User: How does the starting nanobody sit on its target, a DUF2267 domain-containing protein from Carbonactinospora thermoautotrophica?

Target: MEYFDFVQRVARRTGLDFDSAEGVAVATLRTLADRLSPQEARQLLAQLPGELRGSVPVTRGVNPLDPQAFVCQVAETEHADRETAREHVQAVFTVVRETVSESEMAEVFEALGQEWTDLLGWRAKPHLG

Starting design: QVQLQESGGGLVQPGGSLRLSCSASGSISSIDRVGWYRQALGKQRELVANIFDSGKANYIDSVKGRFTISRDNAKNMVYLQMNSLKPEDTAVYFCNAKPDYSRSGGRPDEYWGQGTQVTVSS

Here is the predicted structure of the unmutated complex.
Amino acid sequence: MEYFDFVQRVARRTGLDFDSAEGVAVATLRTLADRLSPQEARQLLAQLPGELRGSVPVTRGVNPLDPQAFVCQVAETEHADRETAREHVQAVFTVVRETVSESEMAEVFEALGQEWTDLLGWRAKPHLG
Amino acid sequence: QVQLQESGGGLVQPGGSLRLSCSASGSISSIDRVGWYRQALGKQRELVANIFDSGKANYIDSVKGRFTISRDNAKNMVYLQMNSLKPEDTAVYFCNAKPDYSRSGGRPDEYWGQGTQVTVSS
């Protein structure tokens, strides 16, 4: 997926202008990269547009955020309330799911765990592997 | 601190061409992306095209194939070549520069020019 298309999809789902939607995407992706192992973060970012990848550093450690703590950290980064940040997180994950392979998305969900289902609203396909 | 100044606007007939230039008073080599926005009378300002320090350029659909953005960091210049101009391209065009996002997710400062008028009319 091209960079402009990615950001425009986030903008449509959030009702934000292009520049604000990019900031929202970067905030969620940085928090996600910190939540994943360095290997998992690099694999995910390799399937995202290069312009976004350049804005998302991969750290050495894992920050084991649960879904609530994840949303709170995104809210702090965006200087937004938790409800708004939650909607932004959901929008960005939806566009990531449209961008990356099903196998990569399944690996991300496995790394996050079952407690993330309510936040992300995803369903794994039966017998994905 | 960076100050931006646009030039190259004017009156042109439909199907004509213009080249906009944006001169920066400081180095743009540390600027993550530079771009052109436009604002038609009575409308909100909209992004038209941007270009990253990597050289990757992006365009809105209505200008793809007609407009080309380019960046010369050594000269602190940004250009917008506008071909096959249409009356709907009539607007004030603004140069914009956005530095990198700060470490820890702080908001980047951005810089705007004063704008240059482009009018496409017979």

Advisor: Structures and outcomes here are computed, with each substitution's effect inferred from a predicted interface rather than measured. Numbering is sequential along each chain.

The nanobody covers a mostly helical surface. Its Leu47, Phe52, Asn58 and Ile60 pack against an aromatic patch, the target's Tyr3, Phe4 and Phe18. Its Arg33, Lys56 and Lys98 form salt bridges with the target's Glu2, Asp19, Glu22 and Glu51, while CDR3 reaches the target's Gly23 and Arg30.

User: Does changing the binder's asparagine 58 to isoleucine compromise recognition?

Advisor: Yes, predicted recognition suffers badly. Asn58 in CDR2 packs against the target's Tyr3 and Phe4, but the mutant has no reliable pose. A branched hydrocarbon may fit poorly where the flat, polar amide sits.

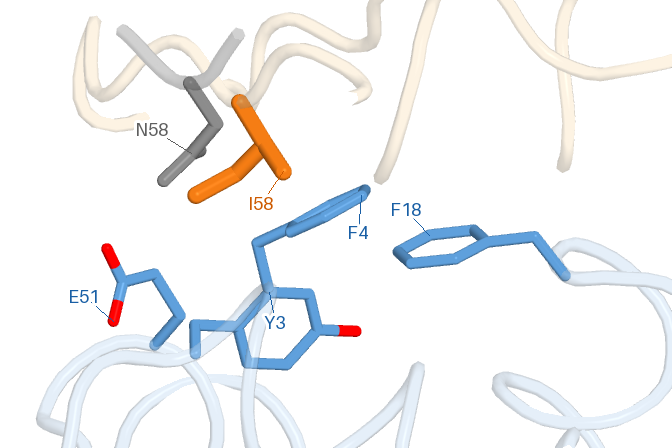
Asparagine 58 (gray) to isoleucine (orange), with the target's Tyr3, Phe4, Phe18 and Glu51 in blue. Throughout, dashed lines are the polar contacts of just the one model drawn; a bond that most other predictions lack is treated as absent in the text.

User: Is the arginine 33 to proline mutant stronger or weaker than the baseline, the best design so far?

Advisor: Much weaker, by prediction. Proline cannot make this CDR1 residue's salt bridge to the target's Glu22, and no convincing pose emerges.

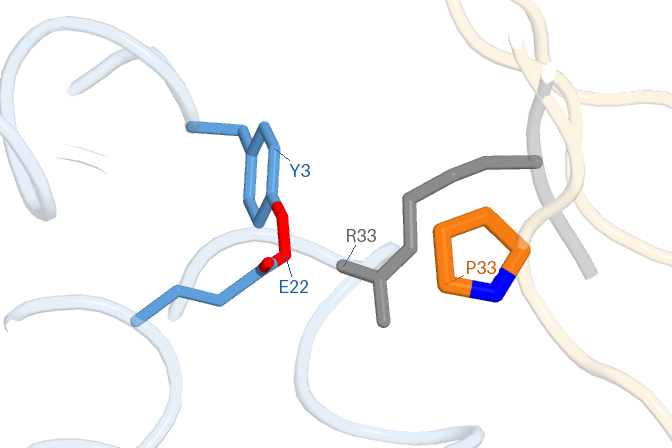
Arginine 33 to proline, near the target's Tyr3 and Glu22.

User: After glutamate 110 to aspartate, how well does it bind?

Advisor: Better, the prediction says, making this the baseline. Either acid sits in CDR3 near the target's like-charged Asp19. The shorter one may let the loop settle: Tyr101 now packs against the target's Ser55, and Arg107 hydrogen-bonds to the target's Asp19 backbone.

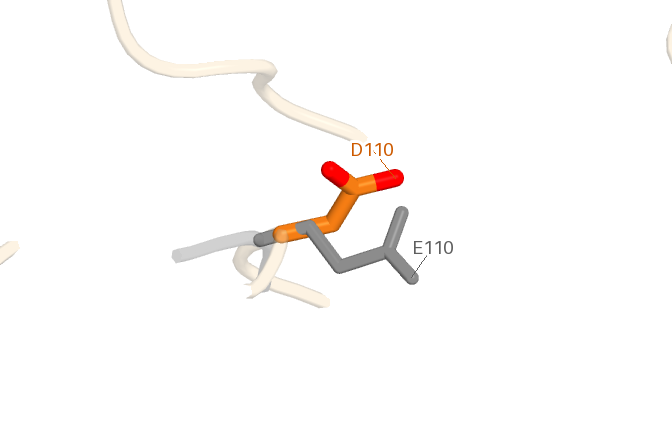
Glutamate 110 to aspartate, with no target residue close enough to draw.

User: Does arginine 107 to histidine compromise recognition?

Advisor: Yes, severely in the prediction. Arg107 in CDR3 rests against the target's Asp19 and bonds to its backbone. Shorter, mostly neutral histidine probably cannot stand in, and the pose becomes uncertain.

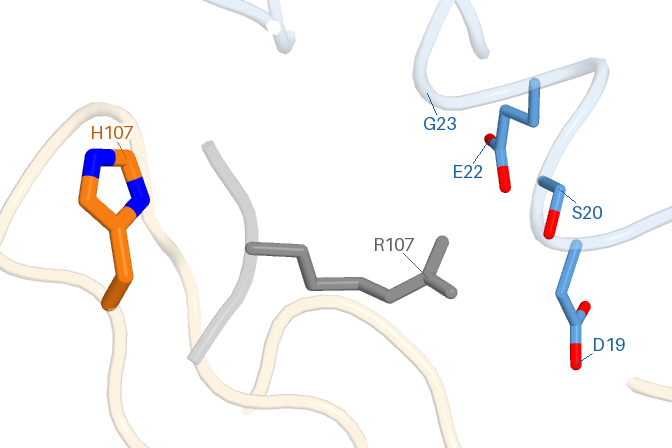
Arginine 107 to histidine, laid onto the earlier pose beside the target's Asp19, Ser20, Glu22 and Gly23.

User: Is serine 102 to leucine stronger or weaker?

Advisor: Weaker, as modelled. Ser102 in CDR3 hydrogen-bonds through its backbone to the target's Arg30. Leucine has the same backbone, so its bulk may be the trouble, though no dependable pose confirms that.

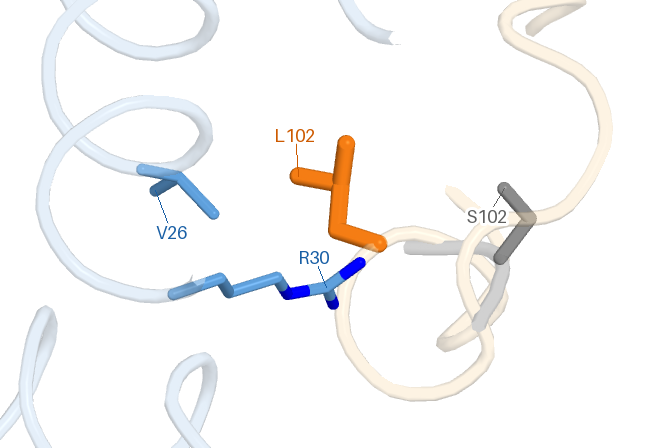
Serine 102 to leucine, near the target's Val26 and Arg30.

User: How well does it bind after glycine 105 to tyrosine?

Advisor: Less well, by prediction. Both residues merely graze the target's Arg30 and Thr77. However, Tyr101 loses its packing against the target's Gly23 and Val26, and Ser102 its backbone bond, suggesting that the ring displaces CDR3.

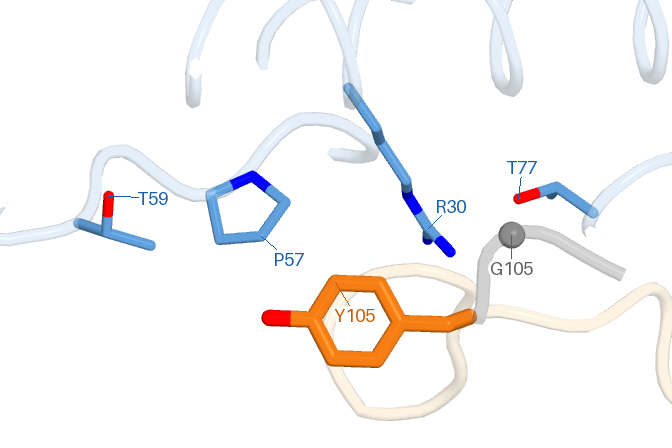
Glycine 105 to tyrosine, near the target's Arg30 and Thr77.

User: Does arginine 103 to proline compromise recognition?

Advisor: No, predicted recognition improves, and this becomes the baseline. The backbone hydrogen bond to the target's Arg30 survives. Proline may steady CDR3, and it removes a positive charge near that arginine, but the contacts do not establish a cause.

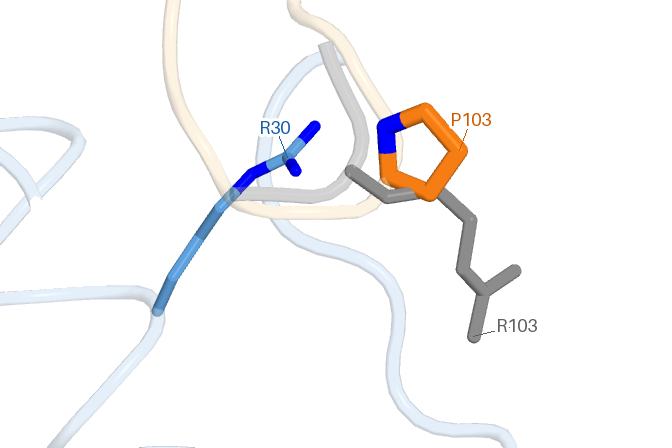
Arginine 103 to proline, beside the target's Arg30.

User: Stronger or weaker with arginine 33 to lysine?

Advisor: Weaker, in the prediction. Lysine keeps the salt bridge to the target's Glu22 but loses the hydrogen bond this baseline's arginine makes to the target's Tyr3. Arginine's broad, forked tip seems to offer more than charge.

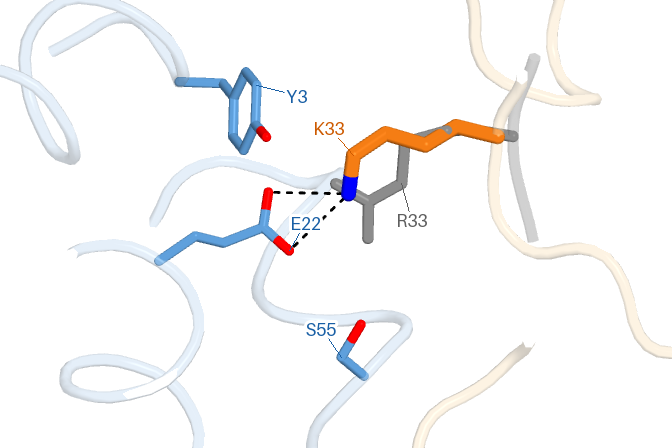
Arginine 33 to lysine, near the target's Tyr3, Glu22 and Ser55.

User: How does it bind after glycine 106 to asparagine?

Advisor: Expect about the same, so glycine stays. This CDR3 position brushes the target's Thr77, and asparagine adds only a glancing contact with the target's His79.

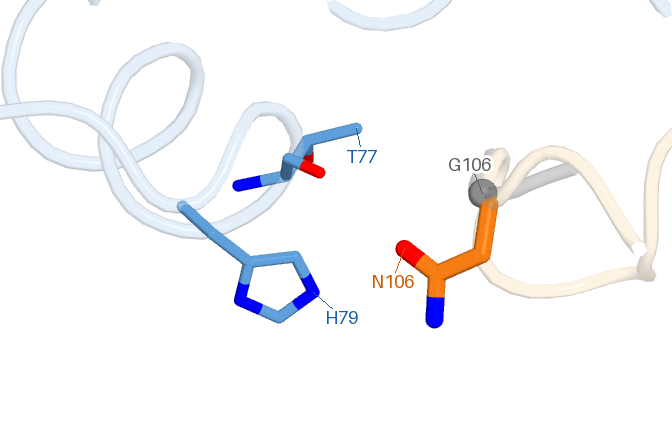
Glycine 106 to asparagine, near the target's Thr77 and His79.

User: Does proline 99 to glycine compromise recognition?

Advisor: No, predicted recognition improves greatly, giving a new baseline. Neither residue makes steady contact, but glycine's flexibility may let CDR3 reseat. Tyr101 leaves the target's Ser55, packs against its Glu22 and hydrogen-bonds to its Gly23 backbone. The gain comes despite losing the hydrogen bonds from Pro103 and Arg107.

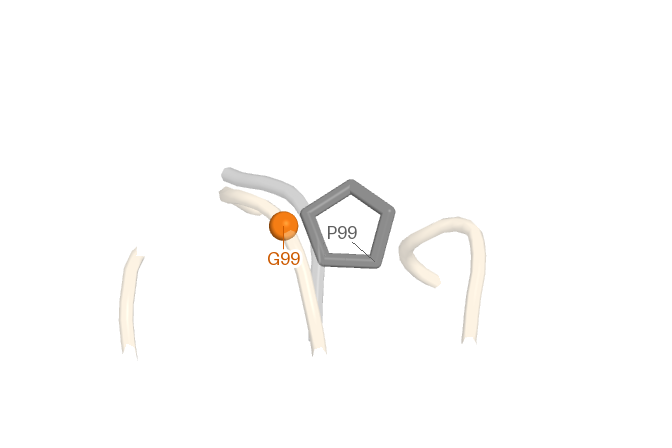
Proline 99 to glycine, with no target residue near enough to draw.

User: Is isoleucine 31 to phenylalanine stronger or weaker?

Advisor: Neither; predicted binding is comparable, and isoleucine stays. Neither side chain at this CDR1 position consistently touches the target.

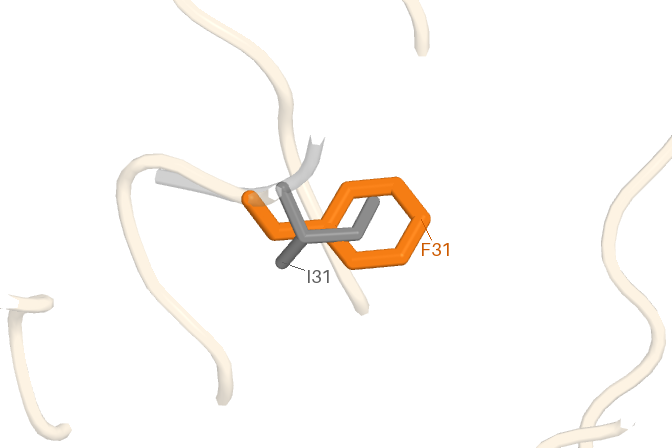
Isoleucine 31 to phenylalanine, with no target residue in range.

User: After tyrosine 101 to histidine, how well does it bind?

Advisor: Far less well, as computed. Tyr101 packs against the target's Glu22, Gly23 and Val26 and hydrogen-bonds to the first two. Histidine keeps only the Val26 contact, its smaller ring apparently unable to span the site.

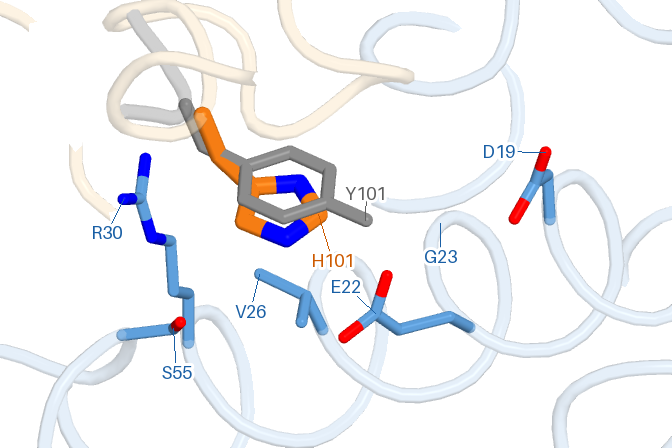
Tyrosine 101 to histidine, by the target's Glu22, Gly23 and Val26.

User: Does arginine 33 to tryptophan compromise recognition?

Advisor: Yes, the predicted loss is large, and no clear pose forms. The bulky, neutral ring cannot replace the salt bridge to the target's Glu22. Both uncharged replacements fare very poorly, suggesting that charge matters here.

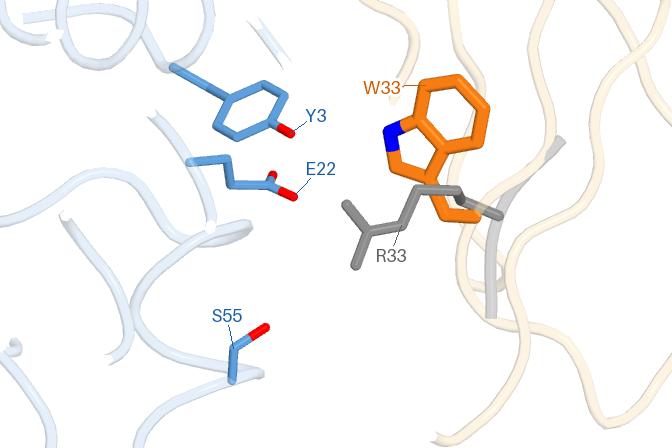
Arginine 33 to tryptophan, laid onto the earlier pose near the target's Tyr3, Glu22 and Ser55.

User: Is glycine 105 to phenylalanine stronger or weaker?

Advisor: Predicted to be weaker. Light contact shifts from the target's Arg30 and Thr77 to its Thr77 and His79, which explains little. Since tyrosine also loses, the loop may need glycine's small size or flexibility.

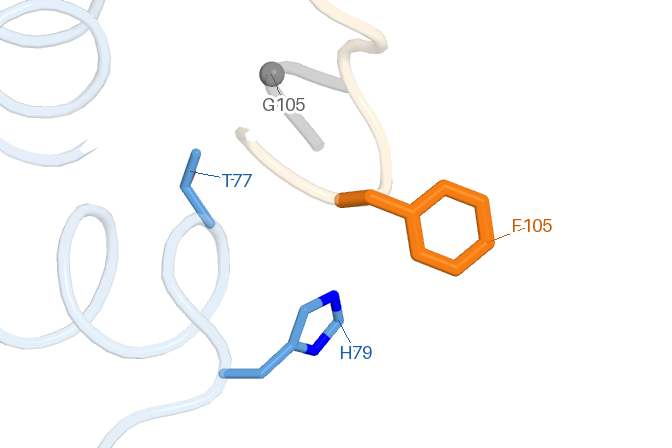
Glycine 105 to phenylalanine, with the old binder laid onto the new pose near the target's Thr77 and His79.

User: How does it bind after tyrosine 101 to asparagine?

Advisor: Much less well, by prediction. Asparagine hydrogen-bonds to the target's Ser55 but gives up tyrosine's hold on the target's Glu22, Gly23 and Val26. A small polar group seems a poor trade for the ring.

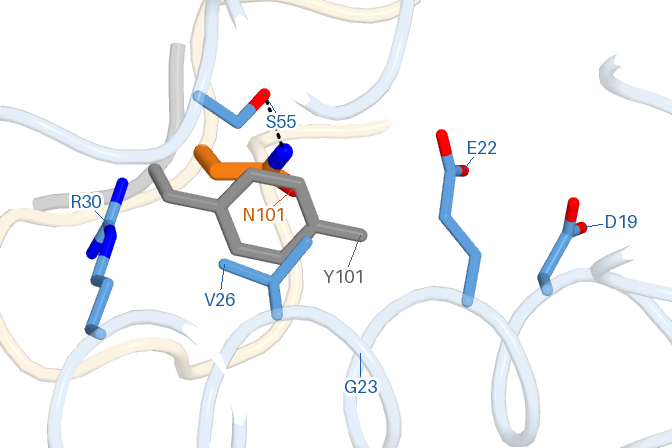
Tyrosine 101 to asparagine, near the target's Glu22, Gly23, Val26 and Ser55.

User: Does tyrosine 101 to proline compromise recognition?

Advisor: Yes, predicted recognition falls sharply. Proline still packs against the target's Glu22 and Val26 but loses the hydrogen bonds and the Gly23 contact, while Ile60 comes off the target's Phe4. Partial packing appears insufficient.

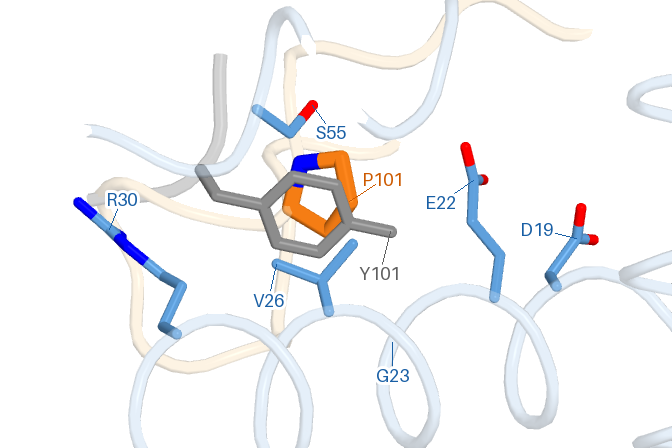
Tyrosine 101 to proline, by the target's Glu22, Gly23 and Val26.

User: Stronger or weaker with tyrosine 59 to valine?

Advisor: About equal in the prediction, so tyrosine stays. Either CDR2 residue only skims the target's Phe4. Lys56 loses its salt bridge to the target's Glu51 and nears the target's like-charged Arg53, without evident cost.

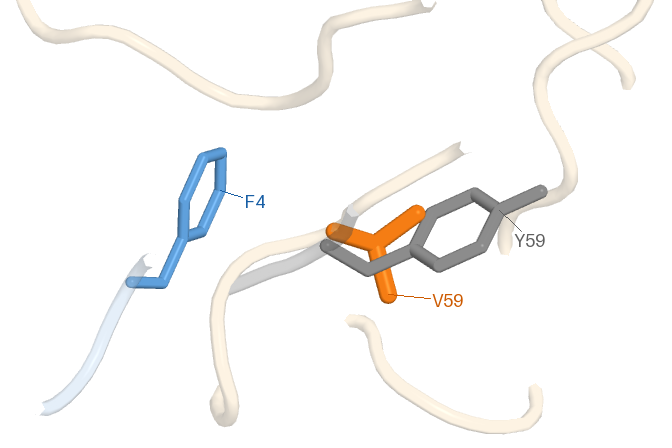
Tyrosine 59 to valine, beside the target's Phe4.

User: Which design comes out best?

Advisor: The one combining glutamate 110 to aspartate, arginine 103 to proline and proline 99 to glycine. Its interface is confidently modelled, and its predicted binding is far better than the starting design's.

Final design: QVQLQESGGGLVQPGGSLRLSCSASGSISSIDRVGWYRQALGKQRELVANIFDSGKANYIDSVKGRFTISRDNAKNMVYLQMNSLKPEDTAVYFCNAKGDYSPSGGRPDDYWGQGTQVTVSS

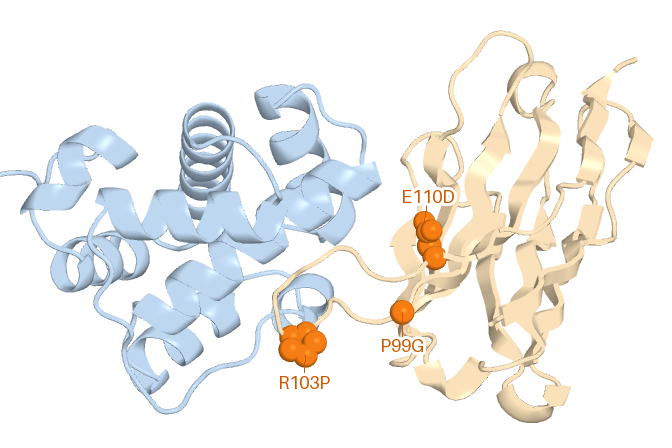
The final complex, with the target pale blue, the binder pale orange and the changed side chains as orange spheres.

User: What does this target want from a binder?

Advisor: The predictions favor tyrosine at binder position 101, packing and hydrogen-bonding along the target's Glu22, Gly23 and Val26, and arginine at 33 to pair with the target's Glu22. They favor keeping Asn58 against the target's Tyr3 and Phe4. The binder's Leu47, Phe52 and Ile60 also cover the aromatic patch, and its Tyr37, Lys56 and Lys98 meet the target's acids, though these positions are untested.

In CDR3, they favor flexible Gly99, small Ser102 and Gly105, rigid Pro103, long Arg107 and short Asp110, probably in part for the loop shape these allow. They disfavor smaller residues at 101, loss of arginine at 33, isoleucine at 58, leucine at 102, aromatic rings at 105 and histidine at 107.